Client: A tyrosine in one of the target's strands sits amid the site my nanobody covers. The target is a DUF4241 domain-containing protein from Acinetobacter, possibly just one domain of it.

Target sequence: MNLIEQLGGYERAKDGLHRLKLEKKDLLTCGDFVVVESEIDAALIEYRRQHNIFETDDYIIHDGELKVFAMWSSAVEGCAYIGYAYAENGEMAHKDEFRHATDEEIKAGKRLEVS

Starting nanobody: EVQLVESGGGLVQPGGSLRLSCAASGRTSGILAMAWFRQAPGQEREFVAGIVVRGGRTLYADSVRGRFTNSRDNSKNTLYLQMNSLRAEDTAVYYCAAEVLPPGGTYSPGNVVVYWGQGTLVTVSS

Predicted complex (target, then binder):
């Protein structure tokens, strides 16, 4: 059973993380089960990748470039506002035009950001 | 509840410029994004430009990139569209839209409500 399932599902795990941040705690205890905030965050990110769920600030690949998911548009069905990873500009893109970036793609993009 | 009022439309020659304004009023604290759309007769409404409030990201359709500039004032209640190098194909009714999270809501795509302005007509003709 993965961590998200142990925490009662995606939404409950998100709520747990949110509560930890509001209470300024590093640990969540569920009976004998103890989890560090960073472990919940990592598990939520992996869950989003596996289920094709996008949340604000998630790294994505669009047009072969590292970019950032900002939010879904309700004005245009199936489209999202997305930003460039290393600039304050962006564009609107259809859900079929982007995917989650891998850890390796994020690392490669951060090396370019520094230069 | 958000109300949007567009202004600044008019008749202009090709190559000319116009500046559109969209004034937002009401519960503006919940605005997550503001955008310009346009619709020519017989065409579907299309995205032109937008701003996502978080991070201040500006967005442009490819057909207007480099010619149009999107901005918000310091109070974040008015969205502007500076349109330069106008072409006949830019002729349309321009609509302002706001993507708003209702009070007390946690962000999710289903919780965002869109408000539209009445539109302002831009005609580019020689």
């Amino acid at each position: 059973m993965n961590l998200i399932e142990q925490l009662g599902g995606y939404e409950r795990a998100k709520d747990g993380l949110h509560r930890l941040k509001l209470e300024k705690k590093d640990l969540l205890t569920c009976g004998d089960f103890v989890v560090v905030e960073s472990e919940i965050d990592a598990a939520l990110i992996e869950y989003r990748r596996q289920h094709n769920i996008f949340e604000t600030d998630d790294y994505i690949i669009h047009d072969g470039e590292l970019k950032v998911f900002a939010m879904w548009s309700s004005a245009v069905e199936g489209c999202a506002y997305i930003g460039y990873a290393y600039a304050e500009n962006g564009e609107m893109a259809h859900k079929d035009e982007f995917r989650h970036a891998t850890d390796e793609e994020i690392k490669a993009g951060k090396r370019l950001e520094v230069s | 509840e958000v109300q949007l009022v567009e202004s600044g439309g008019g008749l202009v020659q090709p190559g000319g410029s116009l500046r559109l304004s969209c004034a937002a009023s009401g519960r503006t604290s919940g605005i997550l994004a503001m955008a310009w759309f346009r619709q020519a007769p017989g065409q579907e409404r299309e995205f032109v430009a937008g701003i996502v409030v978080r991070g201040g990201r500006t967005l442009y359709a490819d057909s207007v990139r480099g010619r149009f500039t999107n901005s918000r004032d310091n109070s974040k209640n008015t969205l502007y569209l500076q349109m330069n190098s106008l072409r006949a194909e830019d002729t349309a009714v321009y609509y302002c839209a706001a993507e708003v999270l209702p009070p007390g809501g946690t962000y999710s795509p289903g919780n965002v409500v869109v408000y539209w302005g009445q539109g302002t007509l831009v005609t580019v003709s020689s």

Consultant: That is target Tyr81, numbering each chain sequentially, with no antibody scheme. Every structure and outcome here is computed, and no binding has been measured. The nanobody's CDR1 lies against target Met71 and Tyr81, while CDR2 reaches Tyr81, Asp57 and the stretch from Gly83 to Glu91. CDR3 and nearby framework residues cover target Trp72 through Val76.

Client: What does the first step, A35Y, R54Y, T58S and L59W, do to the nanobody?

Consultant: The predicted effect is negative, and no reliable pose emerges. Binder Arg54 gives up the charge that pairs with target Asp57, while positions 35 and 59, both beside target Tyr81, receive bulky rings. Lost charge or crowding could be responsible, but the four mutations cannot be separated.

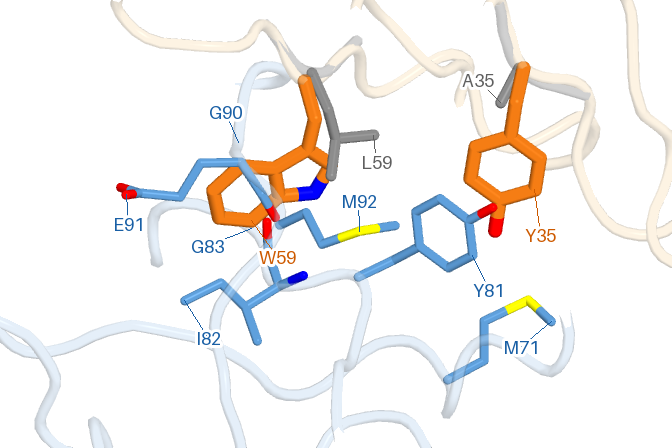
L59W and A35Y overlaid on the earlier pose near target Met71, Tyr81 and Gly90, with old side chains gray, new ones orange and target residues blue. The close-ups each come from a single predicted structure, whose polar contacts are dashed; the description keeps to bonds found in a majority of the models.

Client: What about V114Y, in CDR3?

Consultant: It is predicted to diminish binding. Binder Val114 rests on target Ser74 and Ala75, and with tyrosine the complex cannot be placed with confidence. The ring may be too large for this spot. The starting design remains the running best.

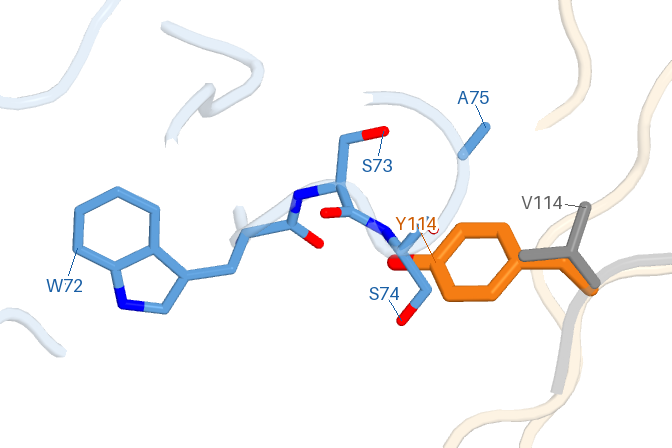
V114Y overlaid on the earlier pose, beside target Ser74 and Ala75.

Client: And L59T, in CDR2?

Consultant: That is computed to be favorable and becomes the running best. Threonine touches the same target residues as leucine: Tyr81, Gly90 and Glu91. Elsewhere, binder Phe47 gains packing on Tyr81, and binder Thr58 and Arg65 gain hydrogen bonds to target Glu88 and Asn89, although binder Arg57, Glu99 and Tyr107 each lose a contact. The benefit may come from this resettling of the neighbors.

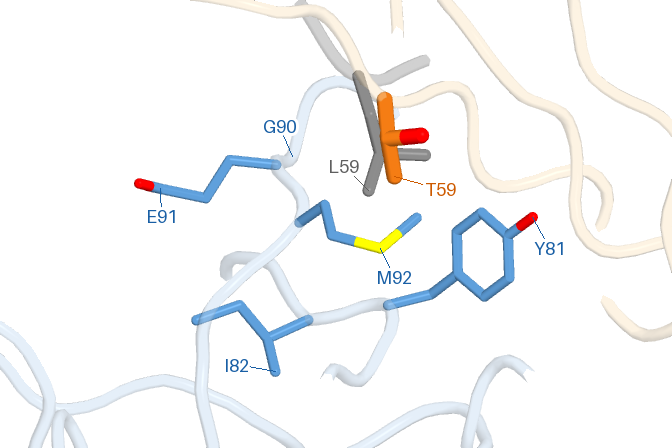
L59T with target Tyr81, Gly90 and Glu91.

Client: How does Y107I fare?

Consultant: It is predicted to be tolerated, without gain, and is not kept. Binder Tyr107 in CDR3 only grazes target Met71 and Trp72, whereas isoleucine lies against Ala70, Met71 and Tyr81. The nanobody also adopts a different pose, so these contacts cannot be read as simple additions to the old interface.

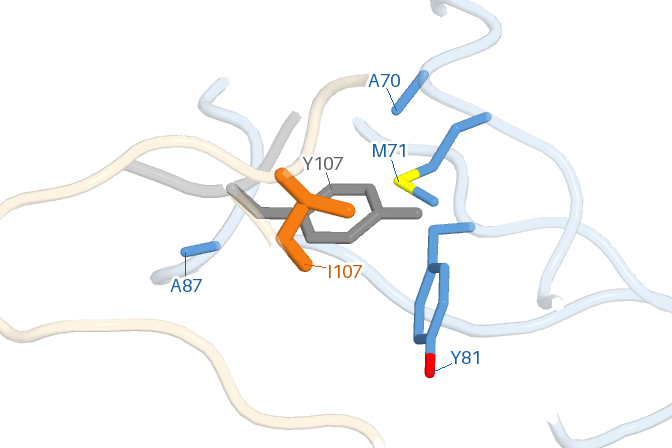
Y107I near target Ala70, Met71 and Tyr81, with the old binder laid onto the new pose.

Client: Suppose we combine L32A, G50N, R57T and T59S.

Consultant: The set is predicted to be severely damaging, leaving no trustworthy pose. It shortens binder Leu32 on target Met71, Thr59 on Tyr81, and Arg57, which hydrogen-bonds to the backbone of target Tyr84 and Ala87. It also adds a side chain at Gly50, close to Tyr81. Any of these might contribute.

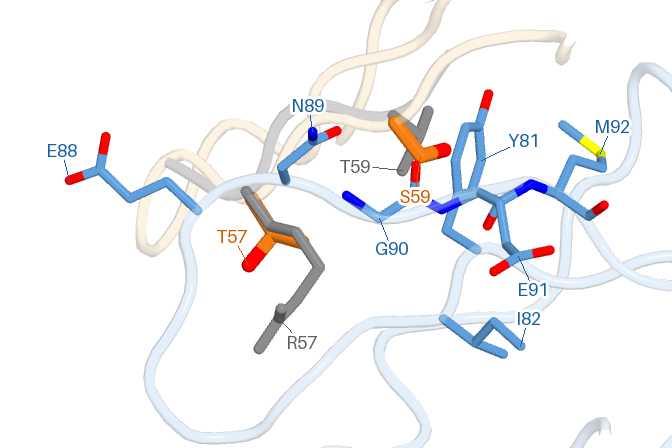
R57T and T59S overlaid on the earlier pose, near target Tyr81, Glu88 and Gly90.

Client: What happens with P109L alone?

Consultant: The predicted effect is strongly negative. Binder Pro109 sits against target Trp72, and its backbone hydrogen-bonds to Ser74. Leucine yields no dependable pose despite also being nonpolar, which suggests that proline's compact ring, or its restraint on the CDR3 backbone, matters here.

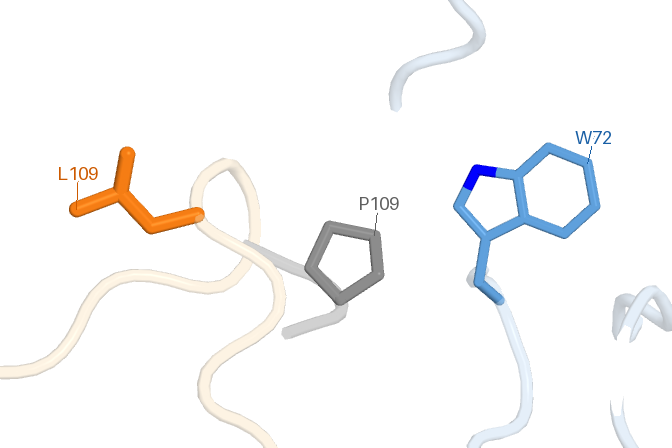
P109L overlaid on the earlier pose, next to target Trp72.

Client: And T58K, in CDR2?

Consultant: It is predicted to boost binding and joins L59T in the running best. Lysine keeps the backbone-to-backbone hydrogen bonds with target Glu88 and Gly90 but loses threonine's additional bond to the Glu88 backbone. The contacts therefore do not explain the gain. A positive charge may suit this acidic neighborhood, though no salt bridge appears.

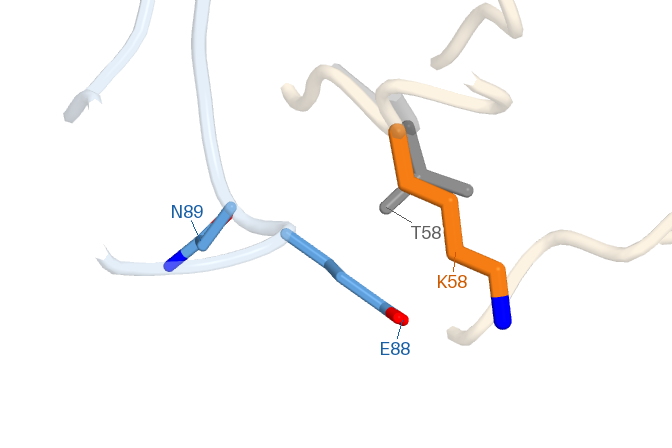
T58K beside target Glu88 and Asn89.

Client: How about A33L, R57W, E99F and V112S together?

Consultant: They are computed to be highly unfavorable, with no convincing pose. Phenylalanine cannot make binder Glu99's hydrogen bonds to target Ser73 and Tyr81. The step also enlarges Ala33 against target Met71 and Tyr81, puts a broad ring by Gly83, and trims Val112 on Ser74. It does not single out a cause.

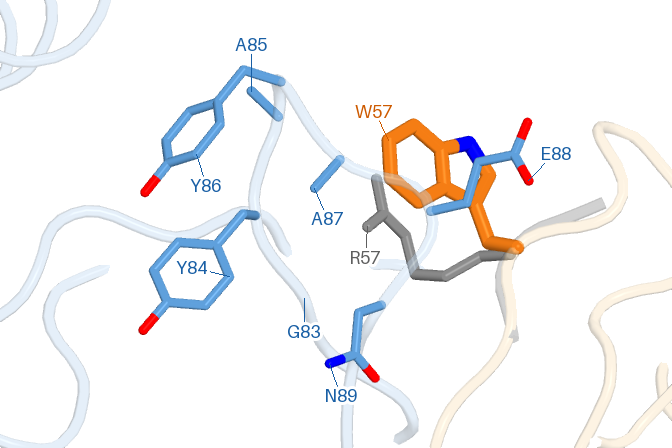
R57W overlaid on the earlier pose, along target Gly83 through Asn89.

Client: What does V114A do?

Consultant: It is predicted to diminish binding sharply. Alanine lacks the branches that binder Val114 lays on target Ser74 and Ala75, and the pose becomes uncertain. Since tyrosine also does poorly, I infer that this position needs a close match in size.

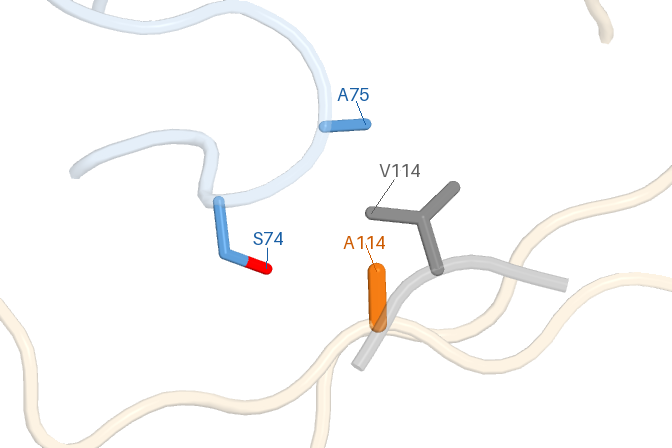
V114A with target Ser74 and Ala75.

Client: Now take A33V, R57L, P102L and G105E.

Consultant: This combination is predicted to be advantageous, and all four enter the running best. Binder Val33 keeps alanine's contacts with target Met71 and Tyr81, with more nonpolar surface to offer. Leu57 trades arginine's hydrogen bonds for packing on target Ile82, while still touching Gly83. Neither position 102 nor 105 steadily touches the target, before or after. Binder Tyr107 also settles on Met71, and Lys58 loses its backbone bond to Glu88. Better nonpolar packing is a plausible reason, but no single mutation can take the credit.

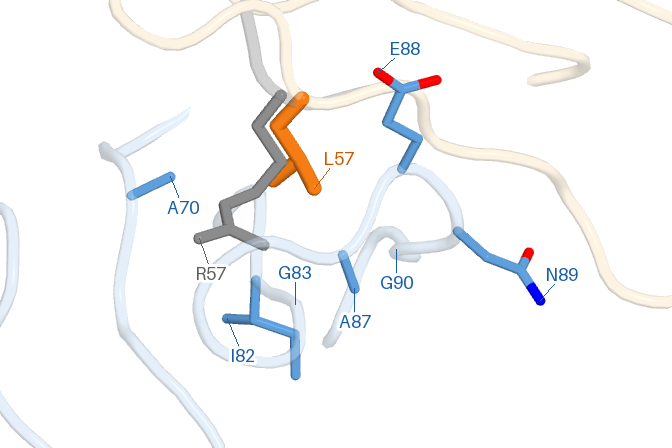
R57L among target Ile82, Gly83, Ala87 and Glu88.

Client: What follows from L32V, L57R, T59S and V112S?

Consultant: The predicted effect is heavily negative, and no pose is well supported. Binder side chains shrink against target Met71, Tyr81 and Ser74, while arginine replaces the leucine on Ile82. Arginine works at 57 in earlier designs, so the thinner packing elsewhere is suspect, though unproven.

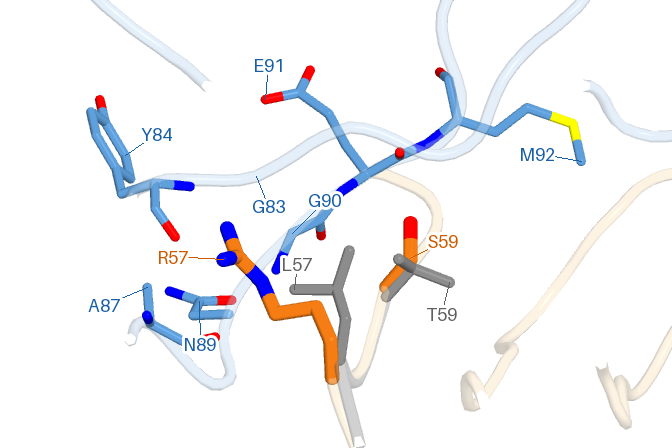
L57R and T59S overlaid on the earlier pose, near target Gly83, Ala87, Gly90 and Glu91.

Client: And T59L, restoring the original residue?

Consultant: It is computed to be neutral, so Thr59 stays. Both side chains meet target Tyr81, Gly90 and Glu91. With leucine, binder Glu99 gains packing on target Ser74 and binder Val52 loses it on Met71. Threonine's earlier advantage apparently depends on the surrounding sequence.

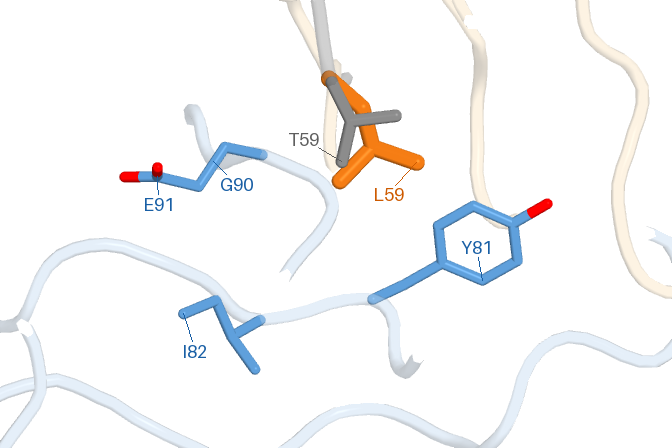
T59L against target Tyr81, Gly90 and Glu91.

Client: What about L32W, A35V, L57M and V114W?

Consultant: Together they are predicted to be very damaging, and no credible pose results. Tryptophans replace the binder's Leu32 on target Met71 and Val114 on Ser74 and Ala75, alongside smaller changes near Tyr81 and Ile82. Crowding at 114 would agree with the tyrosine result, but this step cannot isolate it.

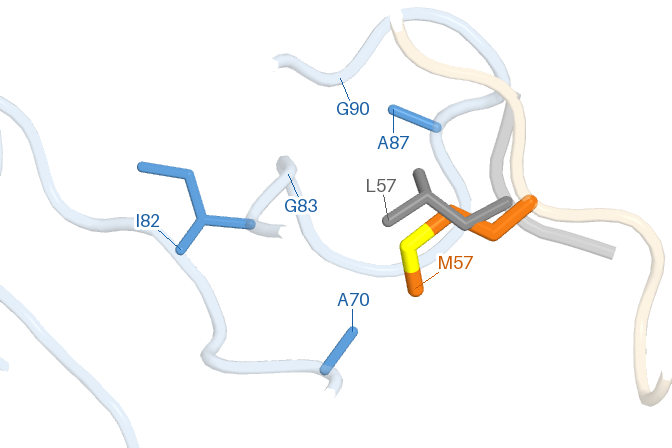
L57M overlaid on the earlier pose, near target Ala70, Ile82 and Gly83.

Client: Does K58R change anything?

Consultant: The predicted effect is negligible, and Lys58 is retained. Arginine makes the same backbone hydrogen bond to target Gly90. That bond does not use the side chain, and the positive charge is preserved, which may explain the tie.

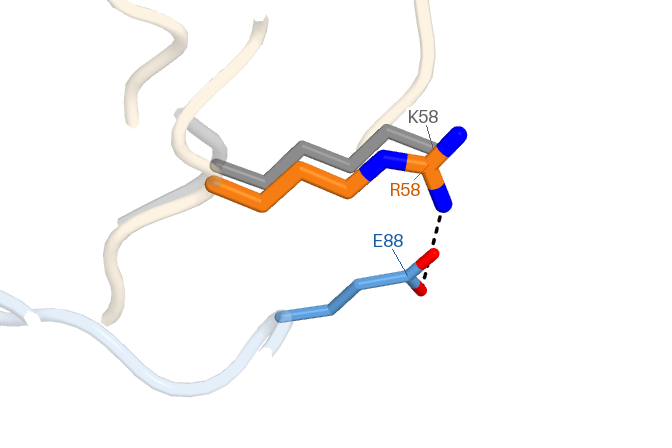
K58R beside target Glu88.

Client: And L57E?

Consultant: It is computed to be strongly unfavorable. Binder Leu57 covers target Ile82 and Gly83, and glutamate leaves the pose unresolved. Arginine can occupy this position, so charge as such is unlikely to be the problem. More probably, a negative charge is unwelcome on this patch, close to target Glu88.

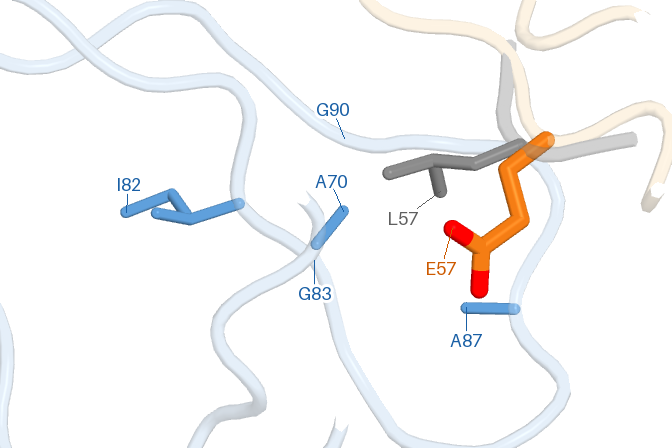
L57E overlaid on the earlier pose, near target Ile82, Gly83 and Ala87.

Client: How does E99V turn out?

Consultant: It is predicted to diminish binding greatly. Binder Glu99 in CDR3 hydrogen-bonds to target Ser73, Tyr81 and the backbone of Ser74. Valine merely rests on Ser74, and binder Val112 loses its own contact there. The carboxylate seems to tie the target's loop and strand to CDR3, which a nonpolar side chain cannot do.

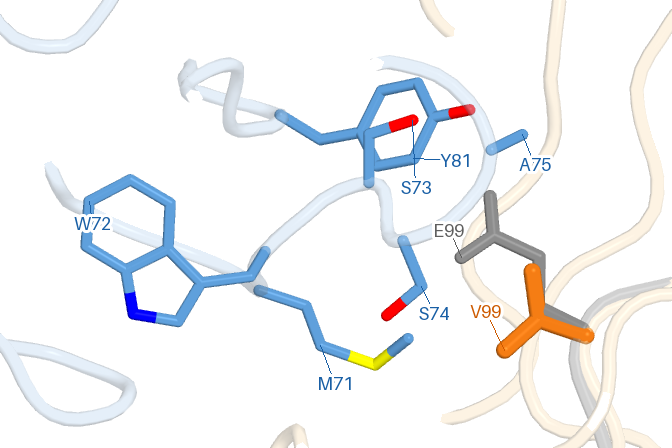
E99V with target Ser73, Ser74 and Tyr81.

Client: What of L57M by itself?

Consultant: It is predicted to be tolerated, about level with the running best, which keeps leucine. Methionine preserves the packing on target Ile82 and Gly83 and also reaches Ala70, to no evident benefit. That points toward the other mutations in the earlier set containing it.

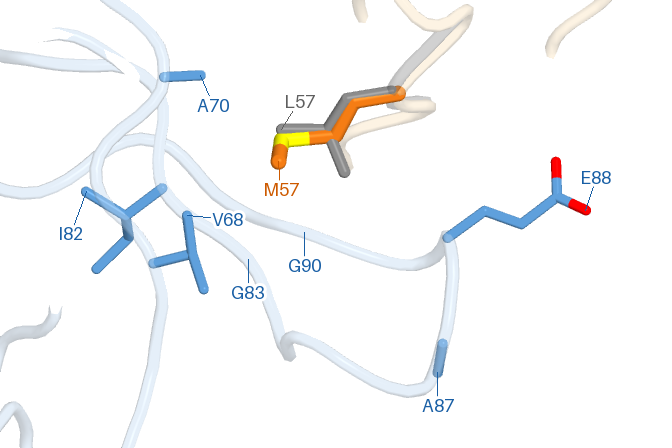
L57M with target Ala70, Ile82 and Gly83.

Client: And L32M, in CDR1?

Consultant: Predicted binding is essentially unchanged, so Leu32 remains. Either side chain lies against target Met71, and their similar size and nonpolar character probably make them interchangeable here.

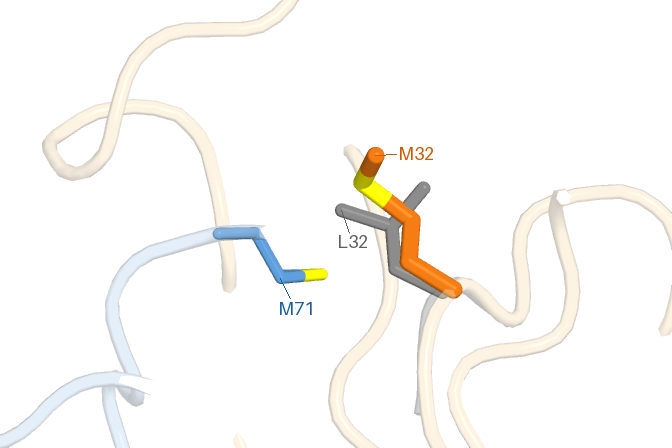
L32M against target Met71.

Client: Which design is best overall?

Consultant: The one carrying A33V, R57L, T58K, L59T, P102L and G105E. It is computed to be far more favorable than the start, although its predicted interface is only moderately confident.

Final nanobody: EVQLVESGGGLVQPGGSLRLSCAASGRTSGILVMAWFRQAPGQEREFVAGIVVRGGLKTYADSVRGRFTNSRDNSKNTLYLQMNSLRAEDTAVYYCAAEVLLPGETYSPGNVVVYWGQGTLVTVSS

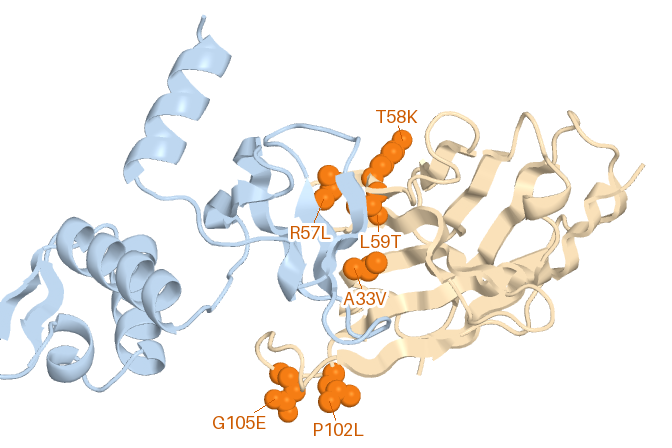
The final complex, with the target pale blue, the binder pale orange and side chains that differ from the start as orange spheres.

Client: So what does this target want from a binder?

Consultant: The predictions favor nonpolar cover over target Met71 and Tyr81, supplied by binder Leu32, Val33, Phe47, Val52 and Tyr107, with methionine equally acceptable at 32. Beside that patch they favor Glu99, hydrogen-bonding to target Ser73, Ser74 and Tyr81. The same target loop and the adjoining Trp72 suit compact partners: binder Pro109 on Trp72, and Val114 on Ser74 and Ala75.

In CDR2, they favor leucine or methionine at 57 against target Ile82 and Gly83, lysine or arginine at 58, and threonine or leucine at 59. The backbones of binder residues 58 and 60 bond to target Gly90, and binder Arg54 pairs with target Asp57, though that salt bridge is never tested alone.

The predictions argue against glutamate at 57, a nonpolar replacement for Glu99, leucine in place of Pro109, and anything much larger or smaller than valine at 114. Adding bulk or trimming side chains at several contact positions at once also fares poorly, and an extra contact does not by itself mean better predicted binding.